Substitutions in a minibinder against a HEPN domain-containing protein from Micrococcales

Target sequence: MTRWATGAEQIMAMLTAGELEQVAPSPQNAARLLAEADRHLRSAALLGPDDPAGAYDMLYAAARKAMAAALAVQGLRATSKGGHLAVQDAVTHQLGATGSVVRPFGRLRRTRNDADYPRLDSPELTVEDVHEDLPKARQIVSAMTALLPHLAPWR

Starting binder: MLEELFEKIEEDLSEFEQELVLFLISVKIFDEFDDDFDDEDREERRSDLKEQFKSIMKRLVKLIALIYRFLGESDFSDFERFFERR

The two are predicted to dock like this:
Amino acid sequence: MTRWATGAEQIMAMLTAGELEQVAPSPQNAARLLAEADRHLRSAALLGPDDPAGAYDMLYAAARKAMAAALAVQGLRATSKGGHLAVQDAVTHQLGATGSVVRPFGRLRRTRNDADYPRLDSPELTVEDVHEDLPKARQIVSAMTALLPHLAPWR
Amino acid sequence: MLEELFEKIEEDLSEFEQELVLFLISVKIFDEFDDDFDDEDREERRSDLKEQFKSIMKRLVKLIALIYRFLGESDFSDFERFFERR
Repeated sequence: MTRWATGAEQIMAMLTAGELEQVAPSPQNAARLLAEADRHLRSAALLGPDDPAGAYDMLYAAARKAMAAALAVQGLRATSKGGHLAVQDAVTHQLGATGSVVRPFGRLRRTRNDADYPRLDSPELTVEDVHEDLPKARQIVSAMTALLPHLAPWR
Repeated sequence: MLEELFEKIEEDLSEFEQELVLFLISVKIFDEFDDDFDDEDREERRSDLKEQFKSIMKRLVKLIALIYRFLGESDFSDFERFFERR
């Protein structure tokens, strides 16, 4: 199986910029990340009424880990310089021009950041916010799960 | 020139397959989660699928033309050489 061609120039640019790094490709680590993502989704659904902010952190973590799994199977990993944005950017480039299946991640990230760093007039997260955004995280996890078998080591 | 044409077919086939995988994943995922998103999200998804389909069709047409040229320029001996080693 050849290297994933979509977004290859952008991935090379991220590697050159130090936002991504090459590591040993790990299907095992990718499977672990997806299993963790699935557990986070279940936890978020259960925790939502009692701790909406904690549940939202779980939604965000699930989506991020699913995208990281897609990178891990290829031997790609975001560096500290690239952070969580590099995970999203790399996967978005590899999904092509539409990137629609992971596009909701940006909203998940912004909502989680606002909850972690509230301003004086910021509204608190509610169970309704968790319920509204849970499908967005599930979509990302499902998409990465479906994509994983089609990805090959980055060379 | 026959070797170069075959290599081009292999490259274009690989890219076509990857875009097709992405399209099929998008169709499956958007169908699975259709009821969970509002009308604005649904319209964006339809626009994205339309773009993906156009791109796939353009690649398919190009690929068909390349394969047709390859078949027209090759004989049975060439066919065995290129495919039996794969």

Nothing here is measured in a laboratory: every structure and every effect is a computed prediction.

Q: Does changing the binder's glutamine 18 to leucine reduce its predicted affinity for the target?

A: Yes, predicted affinity drops sharply. Gln18, in the first helix, lies against target Trp4 and hydrogen-bonds to the backbone of Ala5. Leucine touches target Thr2 and Trp4, but its side chain cannot hydrogen-bond, which probably explains the loss. The starting design remains the baseline.

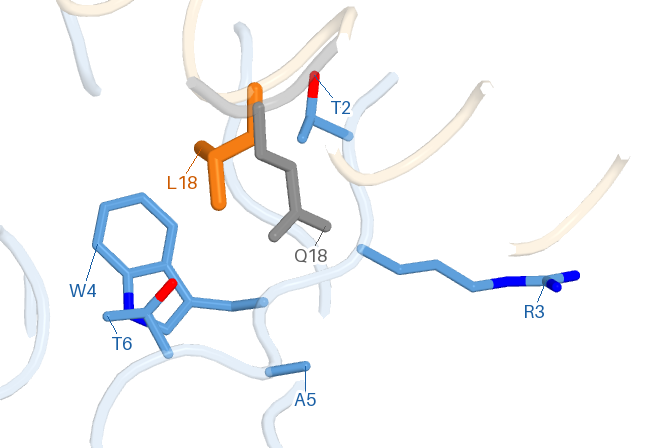
Glutamine 18 to leucine beside target Thr2, Trp4 and Ala5, with the old side chain gray, the new one orange and target residues blue. The close-ups each come from a single predicted structure, whose polar contacts are dashed; some don't hold up in repeat predictions, and the text doesn't count them.

Q: Is changing isoleucine 25 to proline, together with aspartate 48 to serine, deleterious to modelled binding?

A: Yes, severely. Binder Ile25 rests on target Ala143, Ala146 and Leu147, while Asp48, in the second helix, hydrogen-bonds to target Ser100 and forms a salt bridge with Arg103. The mutant cannot be placed reliably on the target. Proline may distort the helix and serine lacks the charge, but their effects cannot be separated.

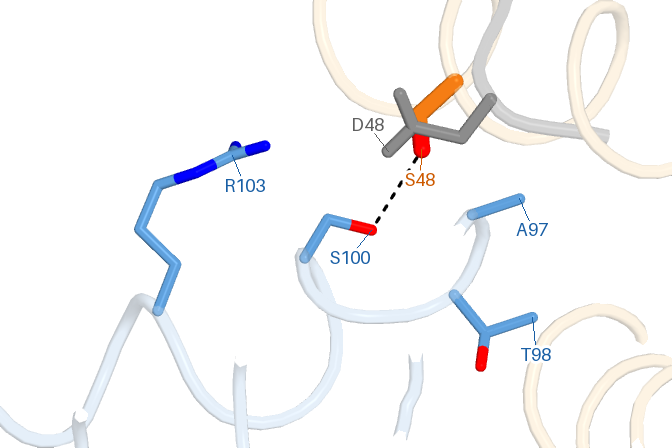
Aspartate 48 to serine, with target Thr98, Ser100 and Arg103.

Q: Would glutamine 18 to aspartate leave the binder binding any differently from the baseline?

A: Yes, it is predicted to bind more strongly. Aspartate keeps the contact with target Trp4 and the hydrogen bond to the Ala5 backbone, and adds bonds to the backbone and side chain of Thr6. Its carboxylate seems well suited to the backbone NH groups and hydroxyl of this loop. This mutant becomes the baseline.

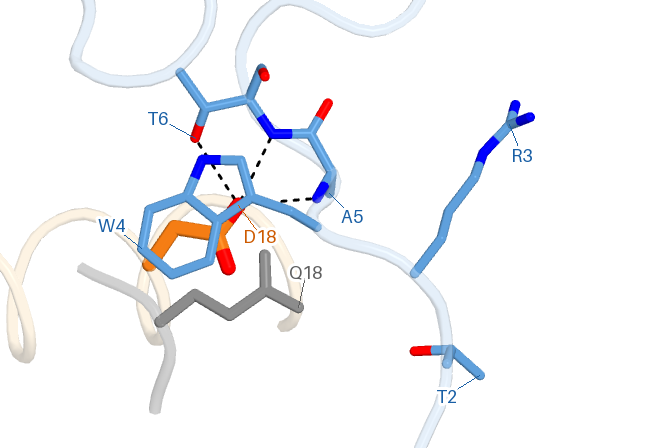
Glutamine 18 to aspartate, with target Trp4, Ala5 and Thr6.

Q: Would the glutamate 15 to proline mutant be preferred over the baseline for engaging the target?

A: No, the baseline is predicted to bind far better. Both side chains only graze target Ala5 and Thr6, so local contacts do not explain it. Proline lacks a backbone NH and may disturb the helix one turn before binder Asp18.

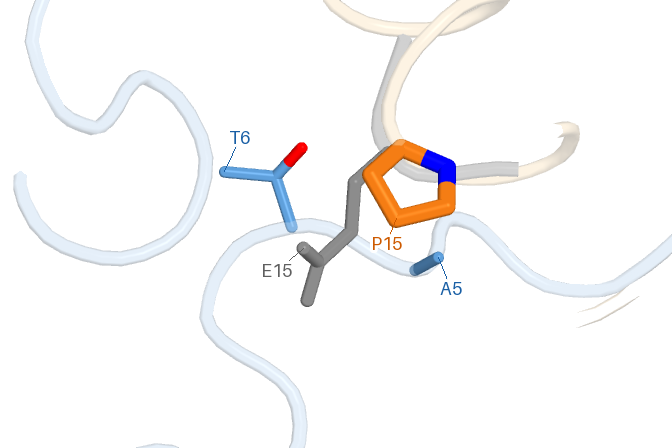
Glutamate 15 to proline, with target Ala5 and Thr6.

Q: Does changing glutamate 15 to leucine, along with serine 55 to isoleucine, reduce affinity?

A: No, predicted affinity increases. Leu15 settles against target Ala5 and Thr6, which glutamate hardly reached. In the second helix, Ile55 meets target Ala97, where serine had no lasting contact. Both add nonpolar contact with target loops, so either or both could be responsible. The pair joins Asp18 in the new baseline.

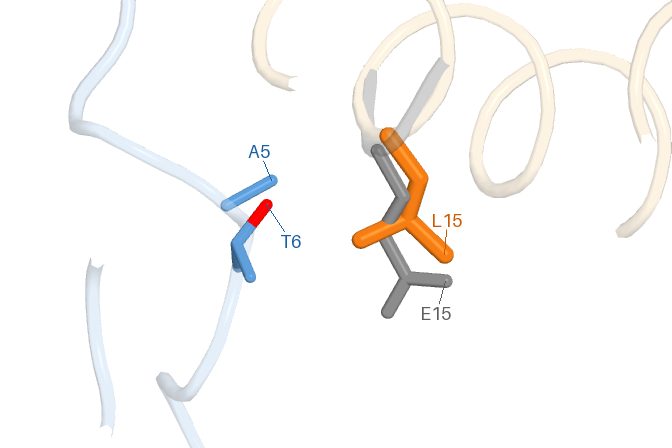
Glutamate 15 to leucine, with target Ala5 and Thr6.

Q: Is aspartate 18 to tryptophan deleterious to binding?

A: Yes, it is predicted to be highly deleterious. Tryptophan touches target Trp4, Leu147 and Leu151 and hydrogen-bonds to the Gln94 backbone, but gives up the bonds to Ala5 and Thr6. Binder Val21 and Leu22 also lose touch with target Trp4. As with leucine, nonpolar bulk seems a poor exchange for bonding to this loop.

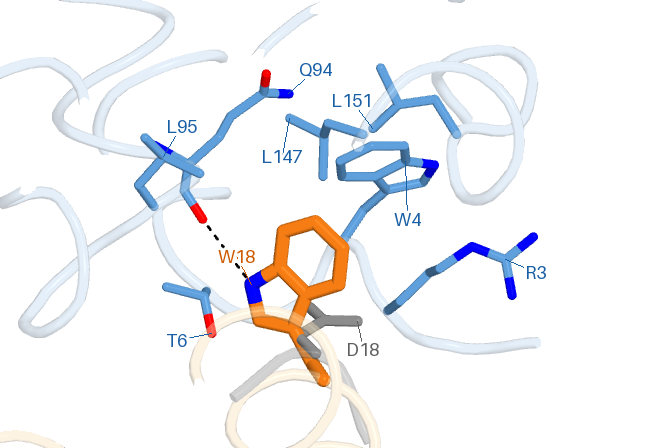
Aspartate 18 to tryptophan, with target Trp4, Gln94, Leu147 and Leu151.

Q: Would valine 21 to isoleucine make the binder bind any differently?

A: No, modelled binding is essentially unchanged. Both branched side chains sit against target Trp4 and His150, and the extra carbon finds no new partner. The baseline keeps valine.

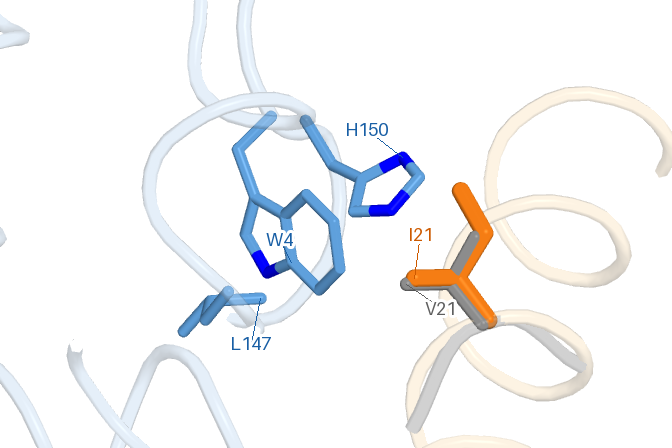
Valine 21 to isoleucine, with target Trp4, Leu147 and His150.

Q: Would a mutant combining serine 14 to asparagine with valine 21 to isoleucine be preferred over the baseline?

A: No, neither is predicted to bind better. Ser14 skims target Ala5, and Asn14 skims Thr2 as well, apparently too lightly to matter. Ile21 again matches valine's contacts with target Trp4 and His150.

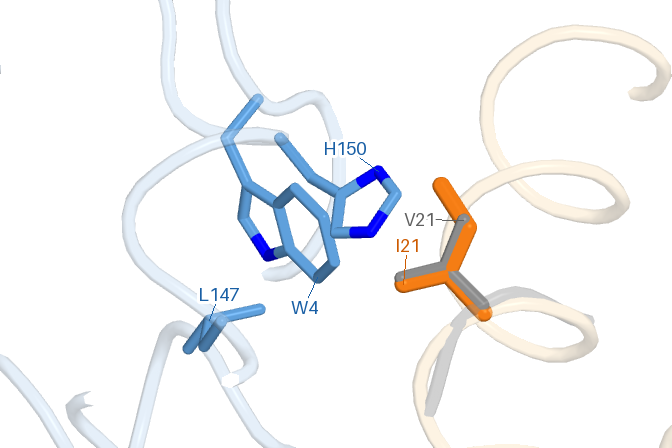
Valine 21 to isoleucine, with target Trp4, Leu147 and His150.

Q: Does changing valine 21 to leucine, with isoleucine 25 to phenylalanine, reduce affinity?

A: Yes, computed affinity falls steeply, though the contacts show no obvious cause. Leu21 still meets target Trp4 and His150, while Phe25 keeps target Ala146 and Leu147 and adds His150. Two larger side chains a turn apart may crowd this surface, but neither can be blamed alone.

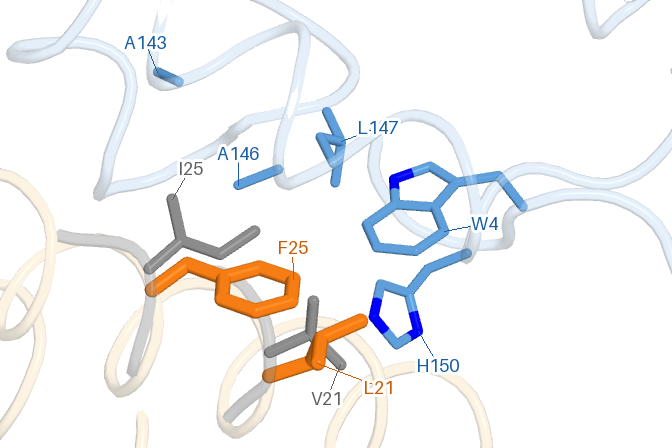
Valine 21 to leucine and isoleucine 25 to phenylalanine, with target Trp4, Ala146, Leu147 and His150.

Q: Is glutamate 17 to lysine deleterious to binding?

A: No, it is predicted to be neutral. Glu17 has no persistent contact, and lysine only brushes target Trp4 and His150. The position seems peripheral enough to tolerate a reversed charge. The baseline stays as it is.

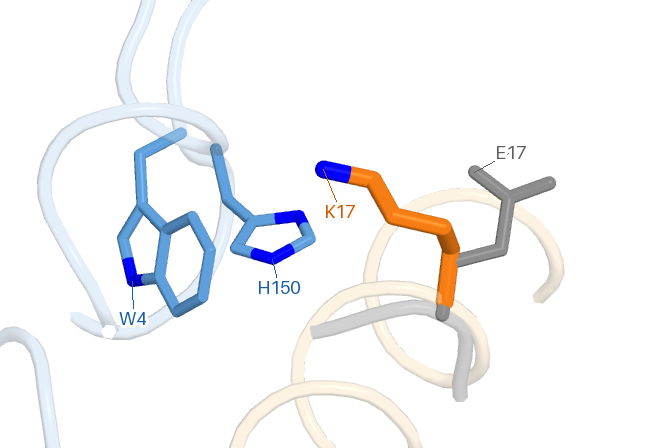
Glutamate 17 to lysine, with target Trp4 and His150.

Q: Would isoleucine 25 to serine leave the binder binding any differently?

A: Yes, much more weakly, by prediction. Serine abandons target Ala146 and Leu147 and touches His150 instead. The binder shifts, pulling its Phe30 off target Gln139 and its Phe37 off target Pro135 and Lys136. Isoleucine's fit against this hydrophobic patch probably holds the first helix in position.

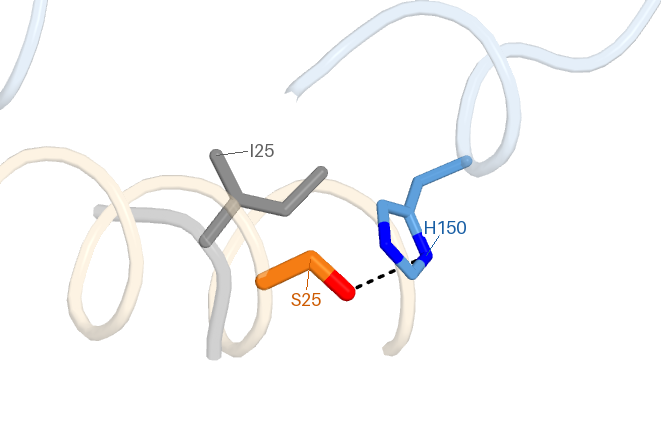
Isoleucine 25 to serine near target His150, with the old binder overlaid on the new pose.

Q: Would the serine 26 to alanine mutant be preferred over the baseline?

A: No, the two are expected to bind about equally. Serine lightly touches target Thr98, Ser100 and Val101, and alanine only Val101. The hydroxyl evidently contributes little.

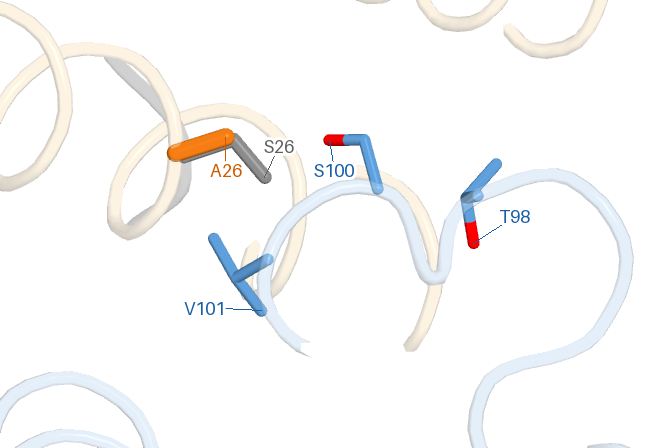
Serine 26 to alanine, with target Thr98, Ser100 and Val101.

Q: Does changing valine 21 to isoleucine, with arginine 46 to lysine, reduce affinity?

A: No, predicted affinity holds steady. Ile21 retains target Trp4 and His150, and position 46, in the second helix, makes no regular contact with either side chain. Binder Phe30 loses target Ser100, Val101 and Gln139 at no apparent cost.

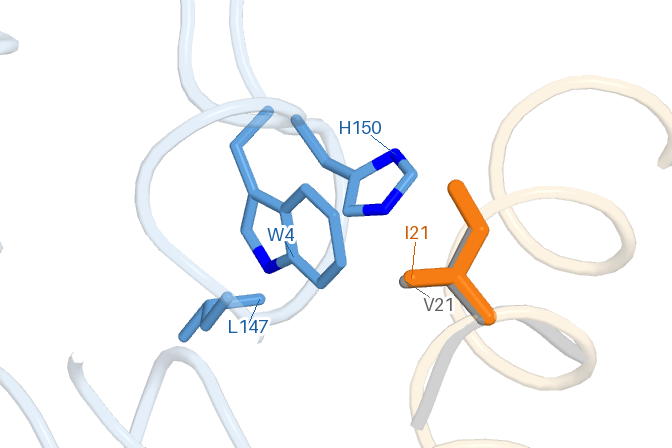
Valine 21 to isoleucine, with target Trp4, Leu147 and His150.

Q: Is changing leucine 22 to isoleucine, with phenylalanine 33 to isoleucine, deleterious to binding?

A: No, the pair is neutral in the prediction. Ile22 preserves leucine's contacts with target Trp4, Leu95 and Thr98. Ile33 keeps target Gln139 but loses Arg138 and Ser142. Binder Asp36 gains a salt bridge with target Arg138, which may compensate. Neither substitution is kept.

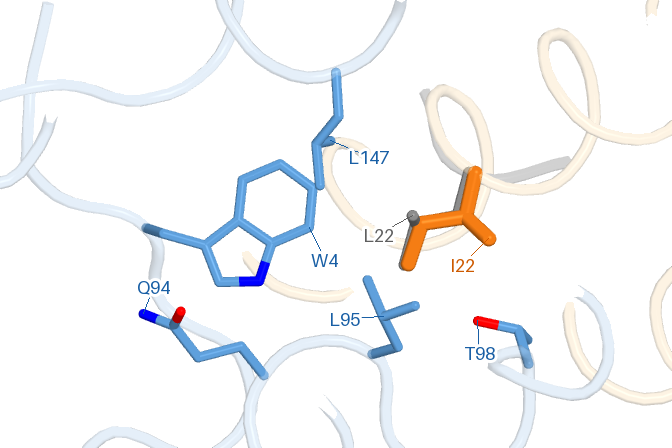
Leucine 22 to isoleucine, with target Trp4, Leu95 and Thr98.

Q: Would serine 14 to asparagine, on its own, make the binder bind any differently?

A: No, computed binding is about the same. Asparagine again adds just a glancing contact with target Thr2 to the one with Ala5, as suits a position at the rim of the interface.

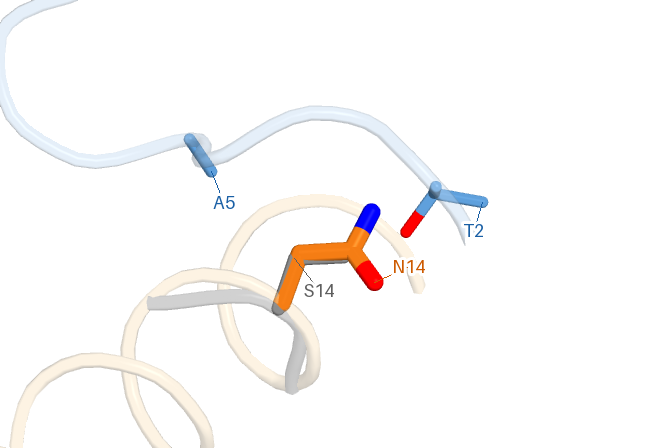
Serine 14 to asparagine, with target Thr2 and Ala5.

Q: Would a mutant combining phenylalanine 37 to methionine with isoleucine 55 to tyrosine be preferred over the baseline?

A: No, the prediction favors neither. Phe37, in the loop between the binder's helices, lies on target Pro135 and Lys136, whereas methionine finds no stable contact. Tyr55 meets target Ala97 just as isoleucine does. The loop contact may be dispensable, unless tyrosine offsets its loss.

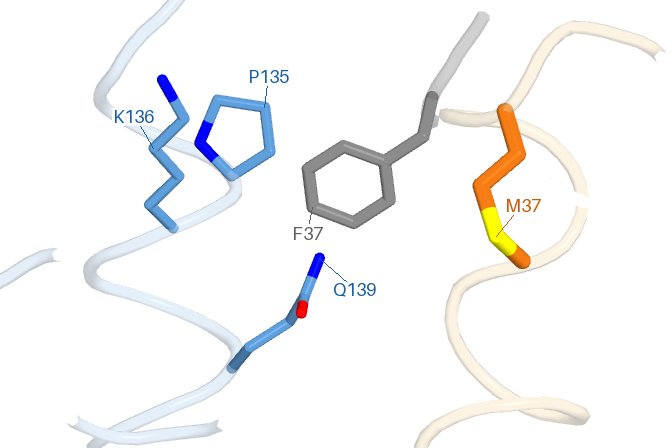
Phenylalanine 37 to methionine, with target Pro135, Lys136 and Gln139.

The best design carries glutamate 15 to leucine, glutamine 18 to aspartate and serine 55 to isoleucine. It is predicted to bind far better than the starting binder, with a confidently modelled interface.

Final binder: MLEELFEKIEEDLSLFEDELVLFLISVKIFDEFDDDFDDEDREERRSDLKEQFKIIMKRLVKLIALIYRFLGESDFSDFERFFERR

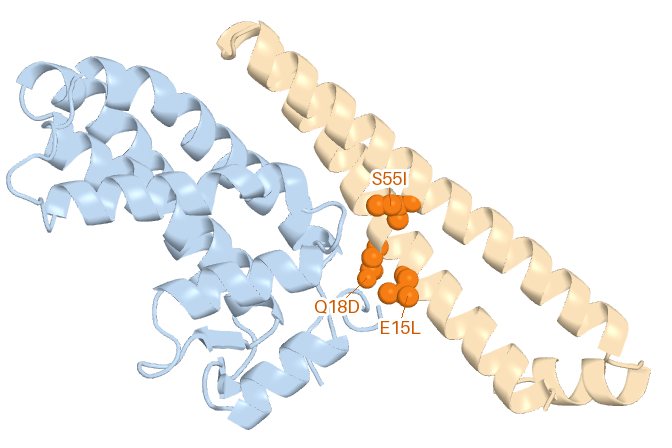
The final complex, with the target pale blue, the binder pale orange and the side chains that differ from the start as orange spheres.

Against this target, the predictions favor a short hydrogen-bond acceptor at binder position 18, with aspartate best among those tried for gripping target Ala5 and Thr6. They favor isoleucine at 25, on target Ala146 and Leu147, and accept valine or isoleucine at 21 and leucine or isoleucine at 22, around target Trp4. Nonpolar side chains at 15 and 55 help as a pair, while 14, 17, 26 and 46 tolerate the changes tried.

Binder Ile29 on target Gln139, Ser142 and Ala143, and the salt bridges from binder Glu44 and Asp48 to target Arg103, also support the modelled interface, though none is tested alone. The predictions argue against proline in the contacting stretch of the first helix, bulky nonpolar residues at 18, serine at 25, and enlarging 21 and 25 together.